# Mutating a nanobody against a DUF3194 domain-containing protein

The starting design is a nanobody (VHH) that sits against helices and neighboring loops of its target, a DUF3194 domain-containing protein from Bacillaceae.

Target sequence: MVDEQLIRYAAPELYQRMMETFSAFHIHPYEVQATLLKKESGYDVTIRFSSNFSQVVTAHFSYEQASHPDEEVNRFFENAANQCRSVLMAEYYKMIKP

Starting nanobody: EVQLVESGGGLVQPGGSLRLSCAASGFVSGIKIVGWFRQAPGQEREFVALIFVSDGITDYEDSAKGRFTISRDNAKNTVYLQMNSLKPEDTGVYFCAALAYNPRLGKFKIYWGQGTQVTVSS

Predicted complex (target, then binder):
Amino acid sequence: MVDEQLIRYAAPELYQRMMETFSAFHIHPYEVQATLLKKESGYDVTIRFSSNFSQVVTAHFSYEQASHPDEEVNRFFENAANQCRSVLMAEYYKMIKP
Amino acid sequence: EVQLVESGGGLVQPGGSLRLSCAASGFVSGIKIVGWFRQAPGQEREFVALIFVSDGITDYEDSAKGRFTISRDNAKNTVYLQMNSLKPEDTGVYFCAALAYNPRLGKFKIYWGQGTQVTVSS
């Protein structure tokens, strides 16, 4: 969308929670693109990853959750990190197949 | 870019053991997965084992389970394949392959070593 913003700048507490989680999974910042769209009731958050950023996960968080990340935010980032790992395994098997 | 060098192959009797090493150099911080593969003469290259660099999660080909162990030494950027109870059918060239991020291309690529020969003969 035209109004997409990087979560690093638009929601720094949310970004910090993402980076804490992704660091534990050894996901480097250059491997992901994390943006948000501002809506009437909060943010639509998008995380893109894998080659060409072709894999996408999304969530909606209230403005309060973006400022004070809660358990729902933690679970979202943990699930995204696990999905990133699963996609990498699938890509590996595809690339090594004769 | 990433370079991989295998070592540790050799001639061993059935029931013996070997430890293969896969030493990585270059852009090693981008490596996510390292695996071992083998190719017997006249056969297709087949998967043996893999390990995720970050958390050590592994996967094994059925015939390797219980006999082979893949592991990593993060300080040395080296992945090992400990092969025990070797059988003549384990004979072949063993290759390591890494899935690594290539920052110049902006995507993940597979990098292969040149291989190390393992011969199990009675």
């Amino acid at each position: 969308m035209v109004d997409e913003q990087l979560i690093r700048y638009a929601a720094p507490e949310l970004y910090q929670r993402m980076m804490e989680t992704f660091s534990a999974f050894h996901i480097h910042p250059y491997e992901v693109q994390a943006t948000l769209l501002k809506k009437e009731s909060g943010y639509d958050v998008t995380i893109r990853f894998s080659s060409n950023f072709s894999q996408v996960v999304t969530a909606h968080f209230s403005y309060e959750q973006a400022s004070h990340p809660d358990e729902e935010v933690n679970r979202f980032f943990e699930n995204a990190a696990n999905q990133c790992r699963s996609v990498l395994m699938a890509e590996y098997y595809k690339m090594i197949k004769p | 870019e990433v370079q991989l060098v295998e070592s540790g192959g050799g001639l061993v009797q059935p029931g013996g053991s070997l430890r293969l090493s896969c030493a990585a150099s270059g852009f090693v911080s981008g490596i996510k997965i390292v695996g071992w593969f083998r190719q017997a003469p006249g056969q297709e290259r087949e998967f043996v084992a893999l390990i995720f660099v970050s958390d050590g999660i592994t996967d094994y080909e059925d015939s390797a389970k219980g006999r082979f162990t893949i592991s990593r030494d993060n300080a040395k950027n080296t992945v090992y394949l400990q092969m025990n109870s070797l059988k003549p059918e384990d004979t072949g060239v063993y290759f390591c392959a890494a899935l690594a991020y290539n920052p110049r291309l902006g995507k993940f690529k597979i990098y292969w070593g040149q291989g190390t020969q393992v011969t199990v003969s009675s």

Residues are numbered sequentially along each chain, not by an antibody scheme, and belong to the binder unless marked as the target's. Every structure and binding outcome is a prediction drawn from a modeled interface, not a measurement.

The binder's I33, F37, F47, L50, F52, L99, I110 and W112 cover a largely hydrophobic helical surface formed by target L88, M89, Y92, Y93, M95 and I96. The backbones of G35 and A97 hydrogen-bond to target Y92. Salt bridges join K32 to target E31 and D55 to target R85, while Y101 in CDR3 rests on target Y30. Each step mutates the best design so far and is compared with it.

## Step 1: S29→M, L99→Y and Y101→I

If the binder takes on S29→M, L99→Y and Y101→I, its engagement with the target is predicted to be impaired. In CDR1, M29 loses the backbone hydrogen bond to target H28. In CDR3, Y99 bonds to target E91 but leaves target L88, and I101 lies against target Y30 and E31. The new contacts apparently fail to repay the losses, and the starting design stays.

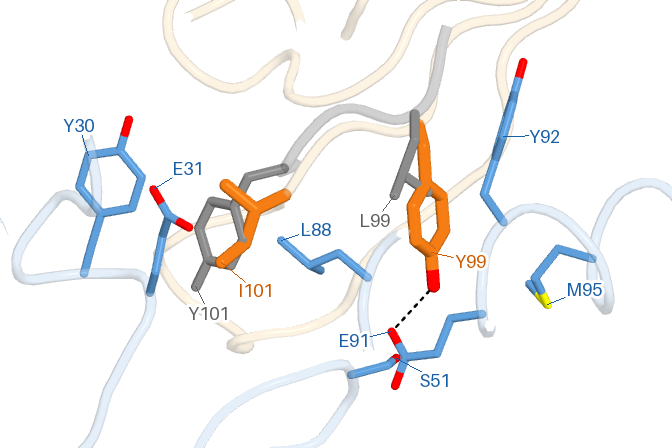
L99→Y and Y101→I near target Y30, L88 and E91, with old side chains gray, new ones orange and target residues blue. These views use one predicted model apiece and draw its polar contacts as dashes; the discussion ignores those that don't recur across predictions.

## Step 2: G35→E and Y101→H

For G35→E with Y101→H, the computed verdict is a severely impaired binder. No reliable pose emerges, so the new contacts are unknown. G35 in CDR1 lies close enough to bond with target Y92, and a charged side chain may fit poorly there, though the histidine could also contribute.

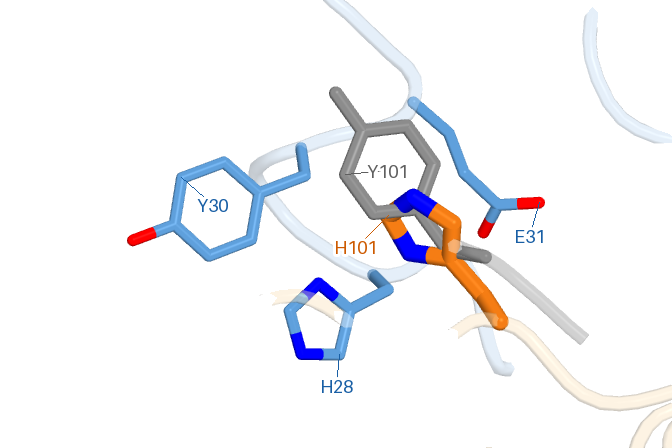
Y101→H beside target H28, Y30 and E31.

## Step 3: D59→E and F108→L

After D59→E and F108→L, predicted affinity roughly holds. The longer acid in CDR2 keeps the hydrogen bond to target Y93 and reaches target M89. In CDR3, L108 retains the backbone bond to target S51 and contact with target L88. These conservative mutations seem to do the same work as the originals and are not carried forward.

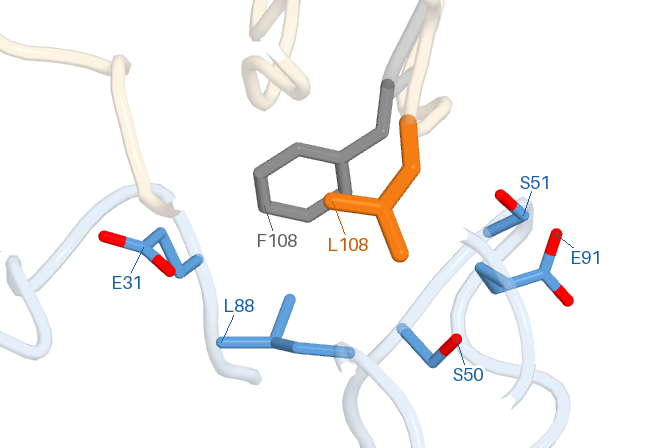
F108→L among target E31, S51, L88 and E91.

## Step 4: F52→R, D59→I and Y101→R

For the variant with F52→R, D59→I and Y101→R, predicted affinity falls sharply. The binder cannot be placed with confidence. Arginine replaces a ring that lay on target R85 and M89, possibly bringing like charges together. Isoleucine cannot make the side-chain hydrogen bond to target Y93, and the ring facing target Y30 is also gone.

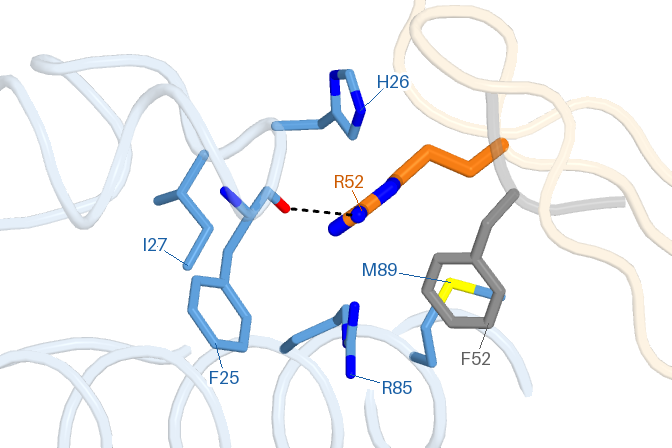
F52→R near target H26, R85 and M89.

## Step 5: K32→P and Y101→N

With K32→P and Y101→N in place, engagement is expected to be greatly impaired. The pose is uncertain, but proline can reproduce neither the lysine's salt bridge with target E31 nor its hydrogen bond to the backbone of target H26. Asparagine also offers target Y30 less surface than tyrosine does.

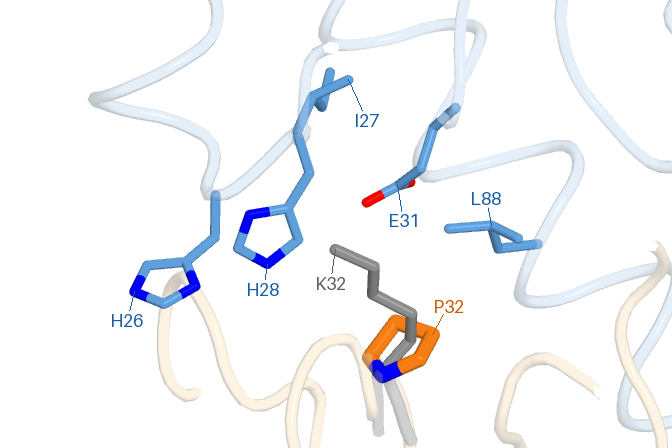
K32→P near target H26, E31 and L88, with the variant laid onto the earlier design's pose.

## Step 6: S29→Q and I57→Y

The variant carrying S29→Q and I57→Y is modeled as a roughly equivalent binder. The backbone hydrogen bond from position 29 moves from target H28 to target Y30. In CDR2, Y57 stays on target R85 and extends to target M89. The larger side chains bring no evident benefit, so the starting design remains the best so far.

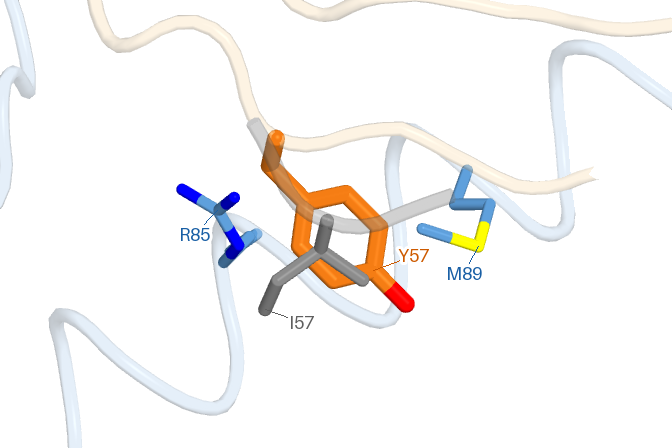
I57→Y beside target R85 and M89.

## Step 7: S54→G and K107→R

As a result of S54→G and K107→R, predicted affinity increases. Where serine simply rested against target H26, G54 forms a backbone hydrogen bond to it, perhaps because glycine lets CDR2 turn more freely. In CDR3, the lysine's packing on target S51 gives way to glancing contact with target S51 and N52. The contacts point toward the glycine, but the effects are not separated. Both mutations are carried forward.

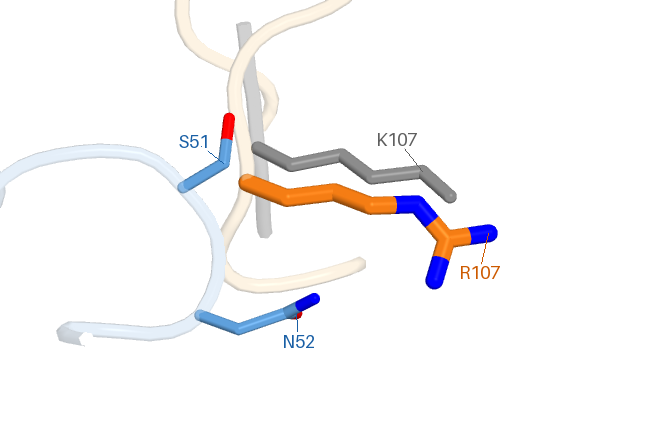
K107→R beside target S51 and N52.

## Step 8: V53→P, Y101→F and F108→V

For the variant with V53→P, Y101→F and F108→V, modeled affinity rises above that of the best design so far. F101 keeps target Y30 and adds target E31 and F53, while P103 also settles on target Y30. The smaller V108 preserves the backbone bond to target S51 and shifts its packing to target M95. P53 makes no lasting contact, although it might stiffen CDR2. All three mutations are kept.

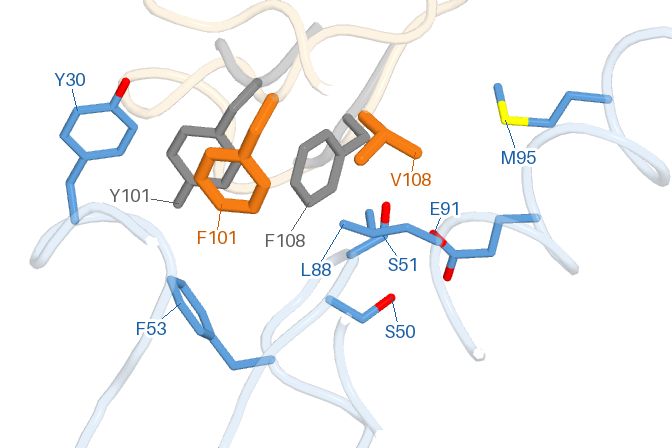
F108→V and Y101→F among target Y30, S51, F53 and M95.

## Step 9: G54→Q, I57→D and L99→I

If the binder acquires G54→Q, I57→D and L99→I, binding is predicted to weaken. Q54 loses the backbone bond to target H26, and D57 leaves target R85 despite their opposite charges. I99 reaches target M95 and I96, but the pose shifts, taking K32 and I33 off target L88. Extra packing at one position can thus accompany losses elsewhere.

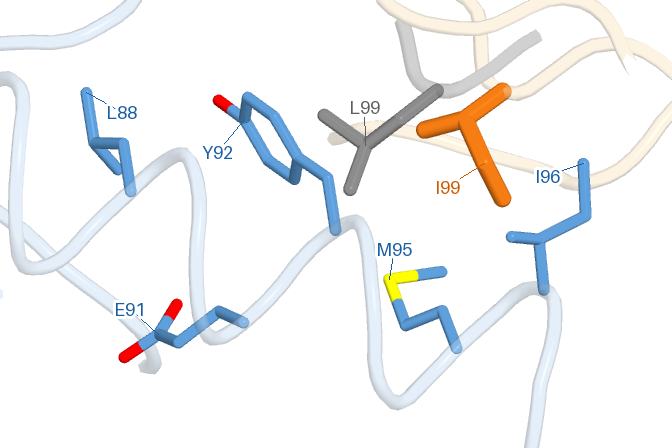
L99→I near target L88, Y92, M95 and I96.

## Step 10: K32→D, L50→F and G106→Q

On K32→D, L50→F and G106→Q, the predicted verdict is a much weaker binder. With no dependable pose, explanations are tentative. Aspartate may repel target E31, phenylalanine may crowd the leucine's place against target M89, Y92 and Y93, and glutamine may disturb the backbone pairing of G106 with target N52.

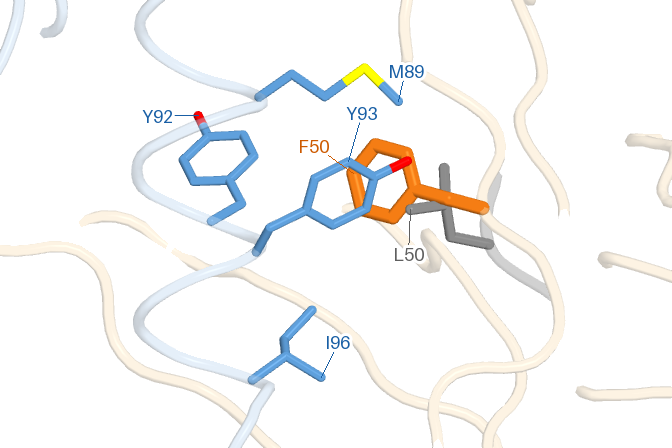
L50→F near target M89, Y92, Y93 and I96.

## Step 11: G35→L and I110→Y

As a result of G35→L and I110→Y, computed affinity decreases steeply. Both mutations enlarge residues that meet target Y92, one in CDR1 and one in CDR3. Overcrowding around that tyrosine is plausible, although no trustworthy pose is available to show it.

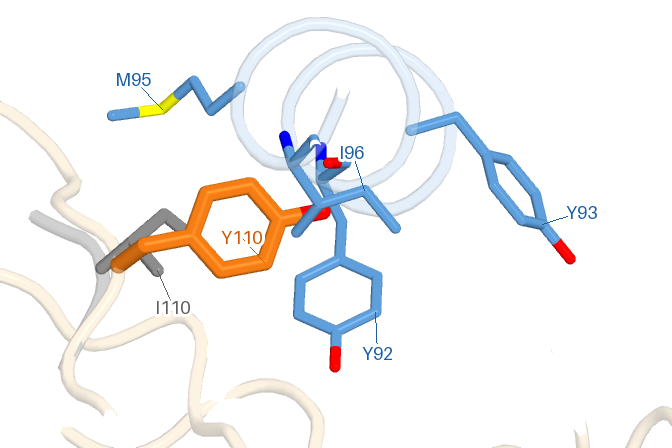
I110→Y near target Y92, M95 and I96, with the variant laid onto the earlier design's pose.

## Step 12: F52→L and L99→I

For the F52→L and L99→I variant, predicted affinity falls. L52 keeps target M89 but loses target R85, while I99 again spreads to target M95 and I96. The binder shifts, K32 and I33 leave target L88, and G35 loses its bond to target Y92. The resemblance to step 9 casts suspicion on the β-branched I99, though neither step isolates it.

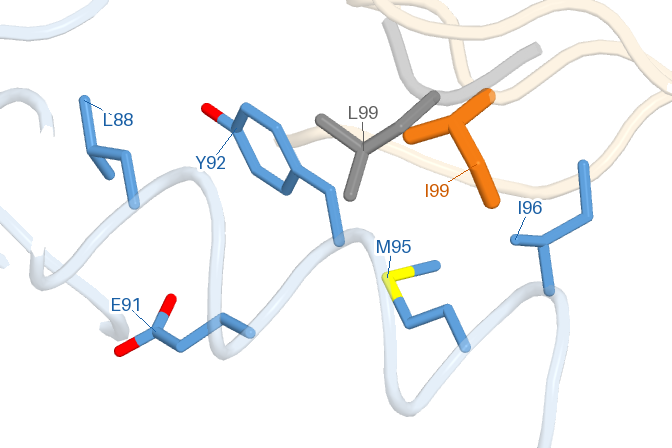
L99→I among target L88, E91, Y92, M95 and I96.

## Step 13: K32→L and V108→P

If the binder takes on K32→L and V108→P, its engagement is expected to be impaired. L32 gives up the polar links to target H26 and E31 and lies on target Y92 in a shifted pose. P108 still touches target M95 but loses the bond to target S51, perhaps because proline has no backbone NH.

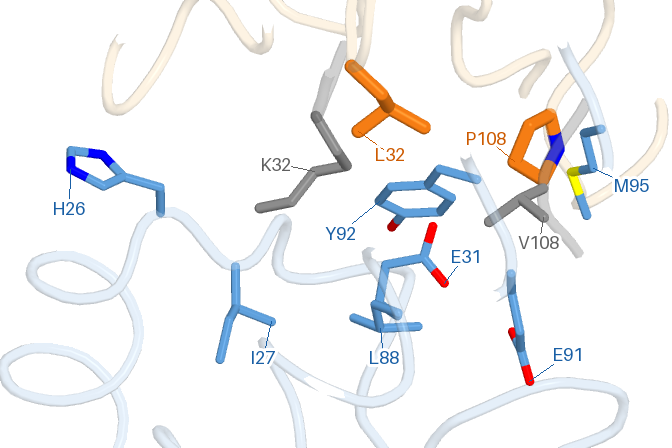
K32→L and V108→P near target H26, E31, Y92 and M95.

## Step 14: F52→W, F101→P and V108→F

The combination of F52→W, F101→P and V108→F is modeled as an impaired binder. W52 retains target R85 and M89, and the restored F108 meets target S50 and L88. P101, however, only grazes target Y30 and leaves target E31 and F53. Losing that ring is a plausible cause, alongside the departure of I33 from target L88.

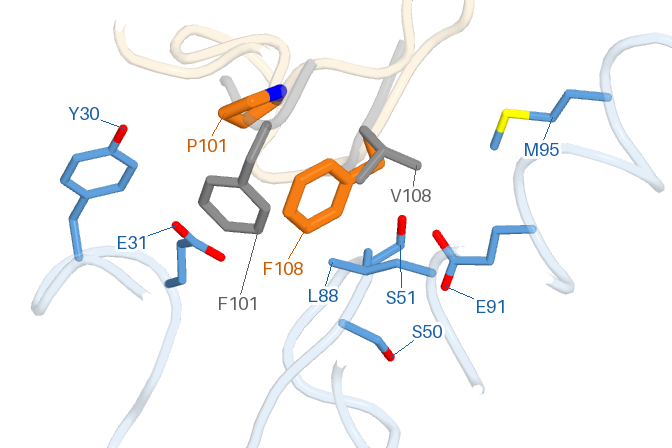
V108→F and F101→P near target Y30, E31, S50 and L88.

## Step 15: F101→W and K109→E

As a result of F101→W and K109→E, predicted affinity increases. W101 lies against target Y30, E31 and S50 and hydrogen-bonds to target E31. Its indole offers both a broad ring and an NH donor, which seems to suit this partly aromatic, partly acidic patch. Position 109 only brushes target M95 before and after, so contacts do not explain any share it has. Both mutations join the best design so far.

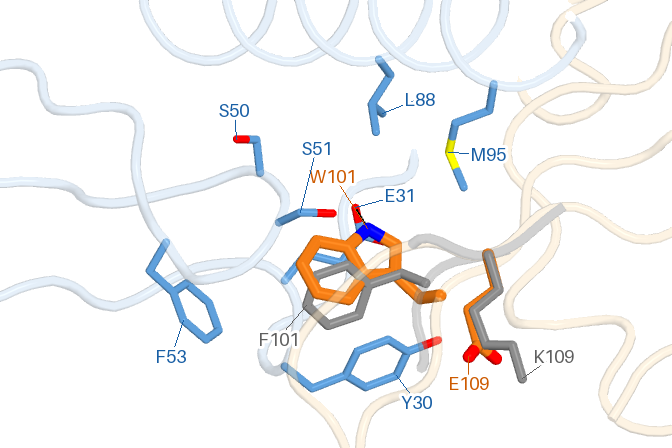
F101→W and K109→E near target Y30, E31, S50 and M95.

## Step 16: G54→S and W101→Y

For the G54→S and W101→Y variant, modeled affinity falls far below that of the best design so far. Both mutations restore starting residues. S54 touches target F25 and H26 without the backbone hydrogen bond, and Y101 lacks the tryptophan's bond to target E31 and contact with target S50. This supports the value of G54 and W101 as a pair.

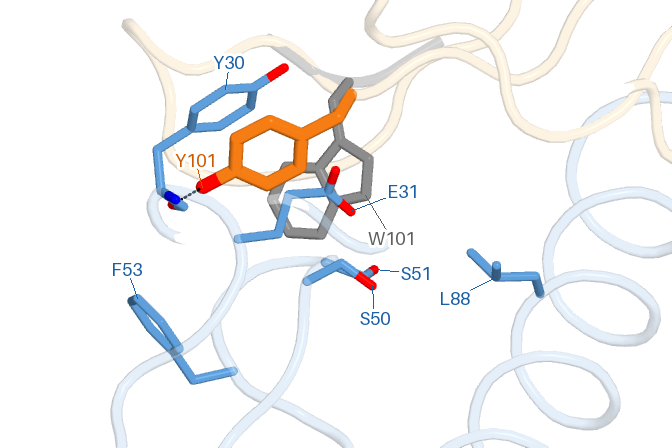
W101→Y beside target Y30, E31, S50 and F53.

## Step 17: G30→E and K32→R

With G30→E and K32→R in CDR1, engagement is predicted to be severely impaired. Both new residues hydrogen-bond to target Y30, and R32 keeps the salt bridge with target E31. Yet the bonds from position 32 to target H26 and from S29 to target H28 disappear. Preserving the positive charge appears insufficient to preserve this loop's fit.

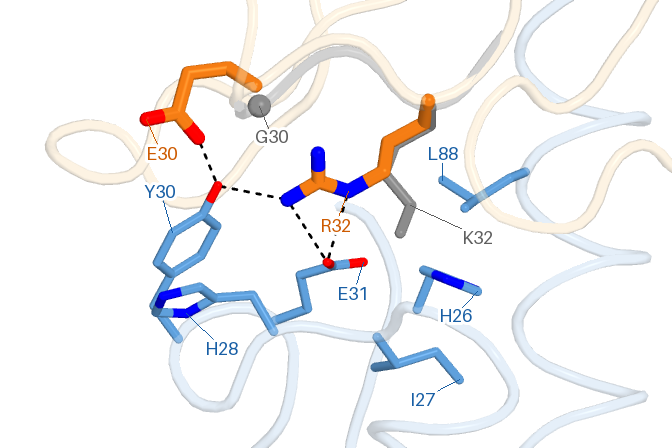
K32→R and G30→E near target H26, H28, Y30 and E31.

## Step 18: I33→M and F52→Y

For I33→M with F52→Y, the computed verdict is a far poorer binder. M33 trades target L88 for target Y93 and I96, while the binder's Y52 leaves target R85 and bonds to the backbone of target M89. The pose shifts, breaking the backbone bonds of S29 and G35. The longer side chains may not fit the original seating.

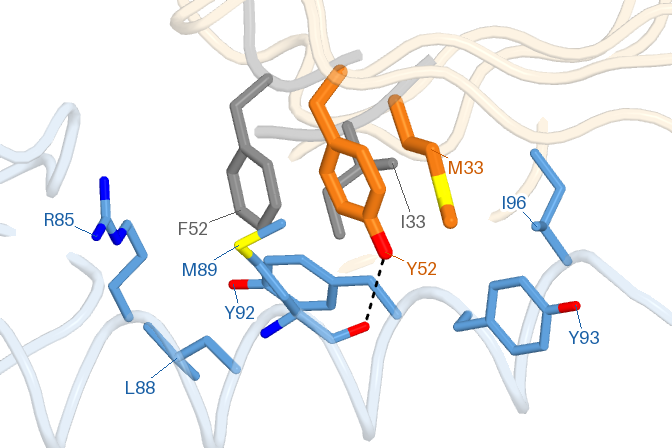
I33→M and F52→Y among target R85, L88, M89, Y92 and Y93.

## Step 19: G30→N and W101→P

As a result of G30→N and W101→P, predicted affinity decreases greatly. N30 meets target H28, but P101 makes no lasting contact where tryptophan spanned target Y30, E31 and S50. The binder moves, and K32 and I33 lose target L88. As in step 14, proline seems a poor substitute for an aromatic ring here.

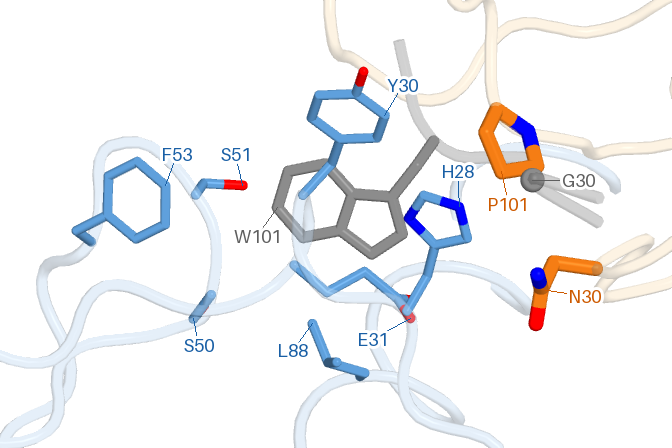
W101→P and G30→N near target H28, Y30, E31 and S50.

## The resulting design

The best design overall comes from step 15 and is predicted to bind far better than the start. It carries V53→P, S54→G, Y101→W, K107→R, F108→V and K109→E, and its interface is modeled with confidence.

Final sequence: EVQLVESGGGLVQPGGSLRLSCAASGFVSGIKIVGWFRQAPGQEREFVALIFPGDGITDYEDSAKGRFTISRDNAKNTVYLQMNSLKPEDTGVYFCAALAWNPRLGRVEIYWGQGTQVTVSS

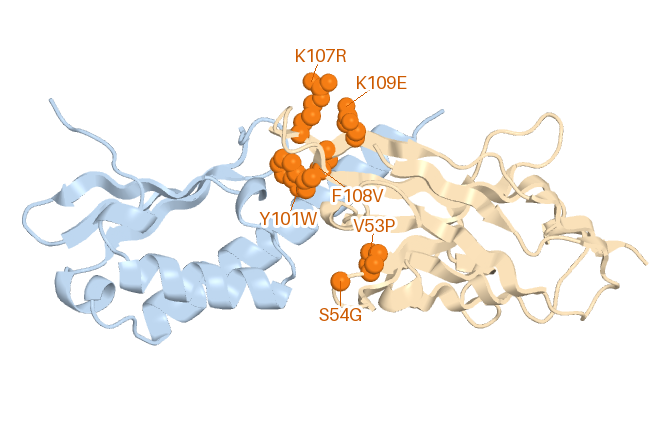
The whole final complex, with the target pale blue, the binder pale orange and side chains that differ from the start as orange spheres.

## What this target wants from a binder

The predictions favor a close-fitting hydrophobic surface around target Y92 and its helical neighbors, supplied by I33, F37, F47, L50, F52, L99, I110 and W112, with glycine at position 35. D55 and D59 add polar links to target R85 and Y93.

Around the target's H26 to E31 segment, they favor lysine at binder position 32 for its salt bridge and hydrogen bond, glycine at 54 for its backbone bond, and an aromatic residue at 101, best of all tryptophan. Binder position 108 accepts several hydrophobic side chains that keep the backbone bond to target S51.

Because the mutations come in groups, individual roles remain inferences. With that caution, the predictions argue against replacing K32, putting a nonaromatic residue at 101, adding bulk around target Y92, or pursuing extra packing that draws CDR1 away from target L88.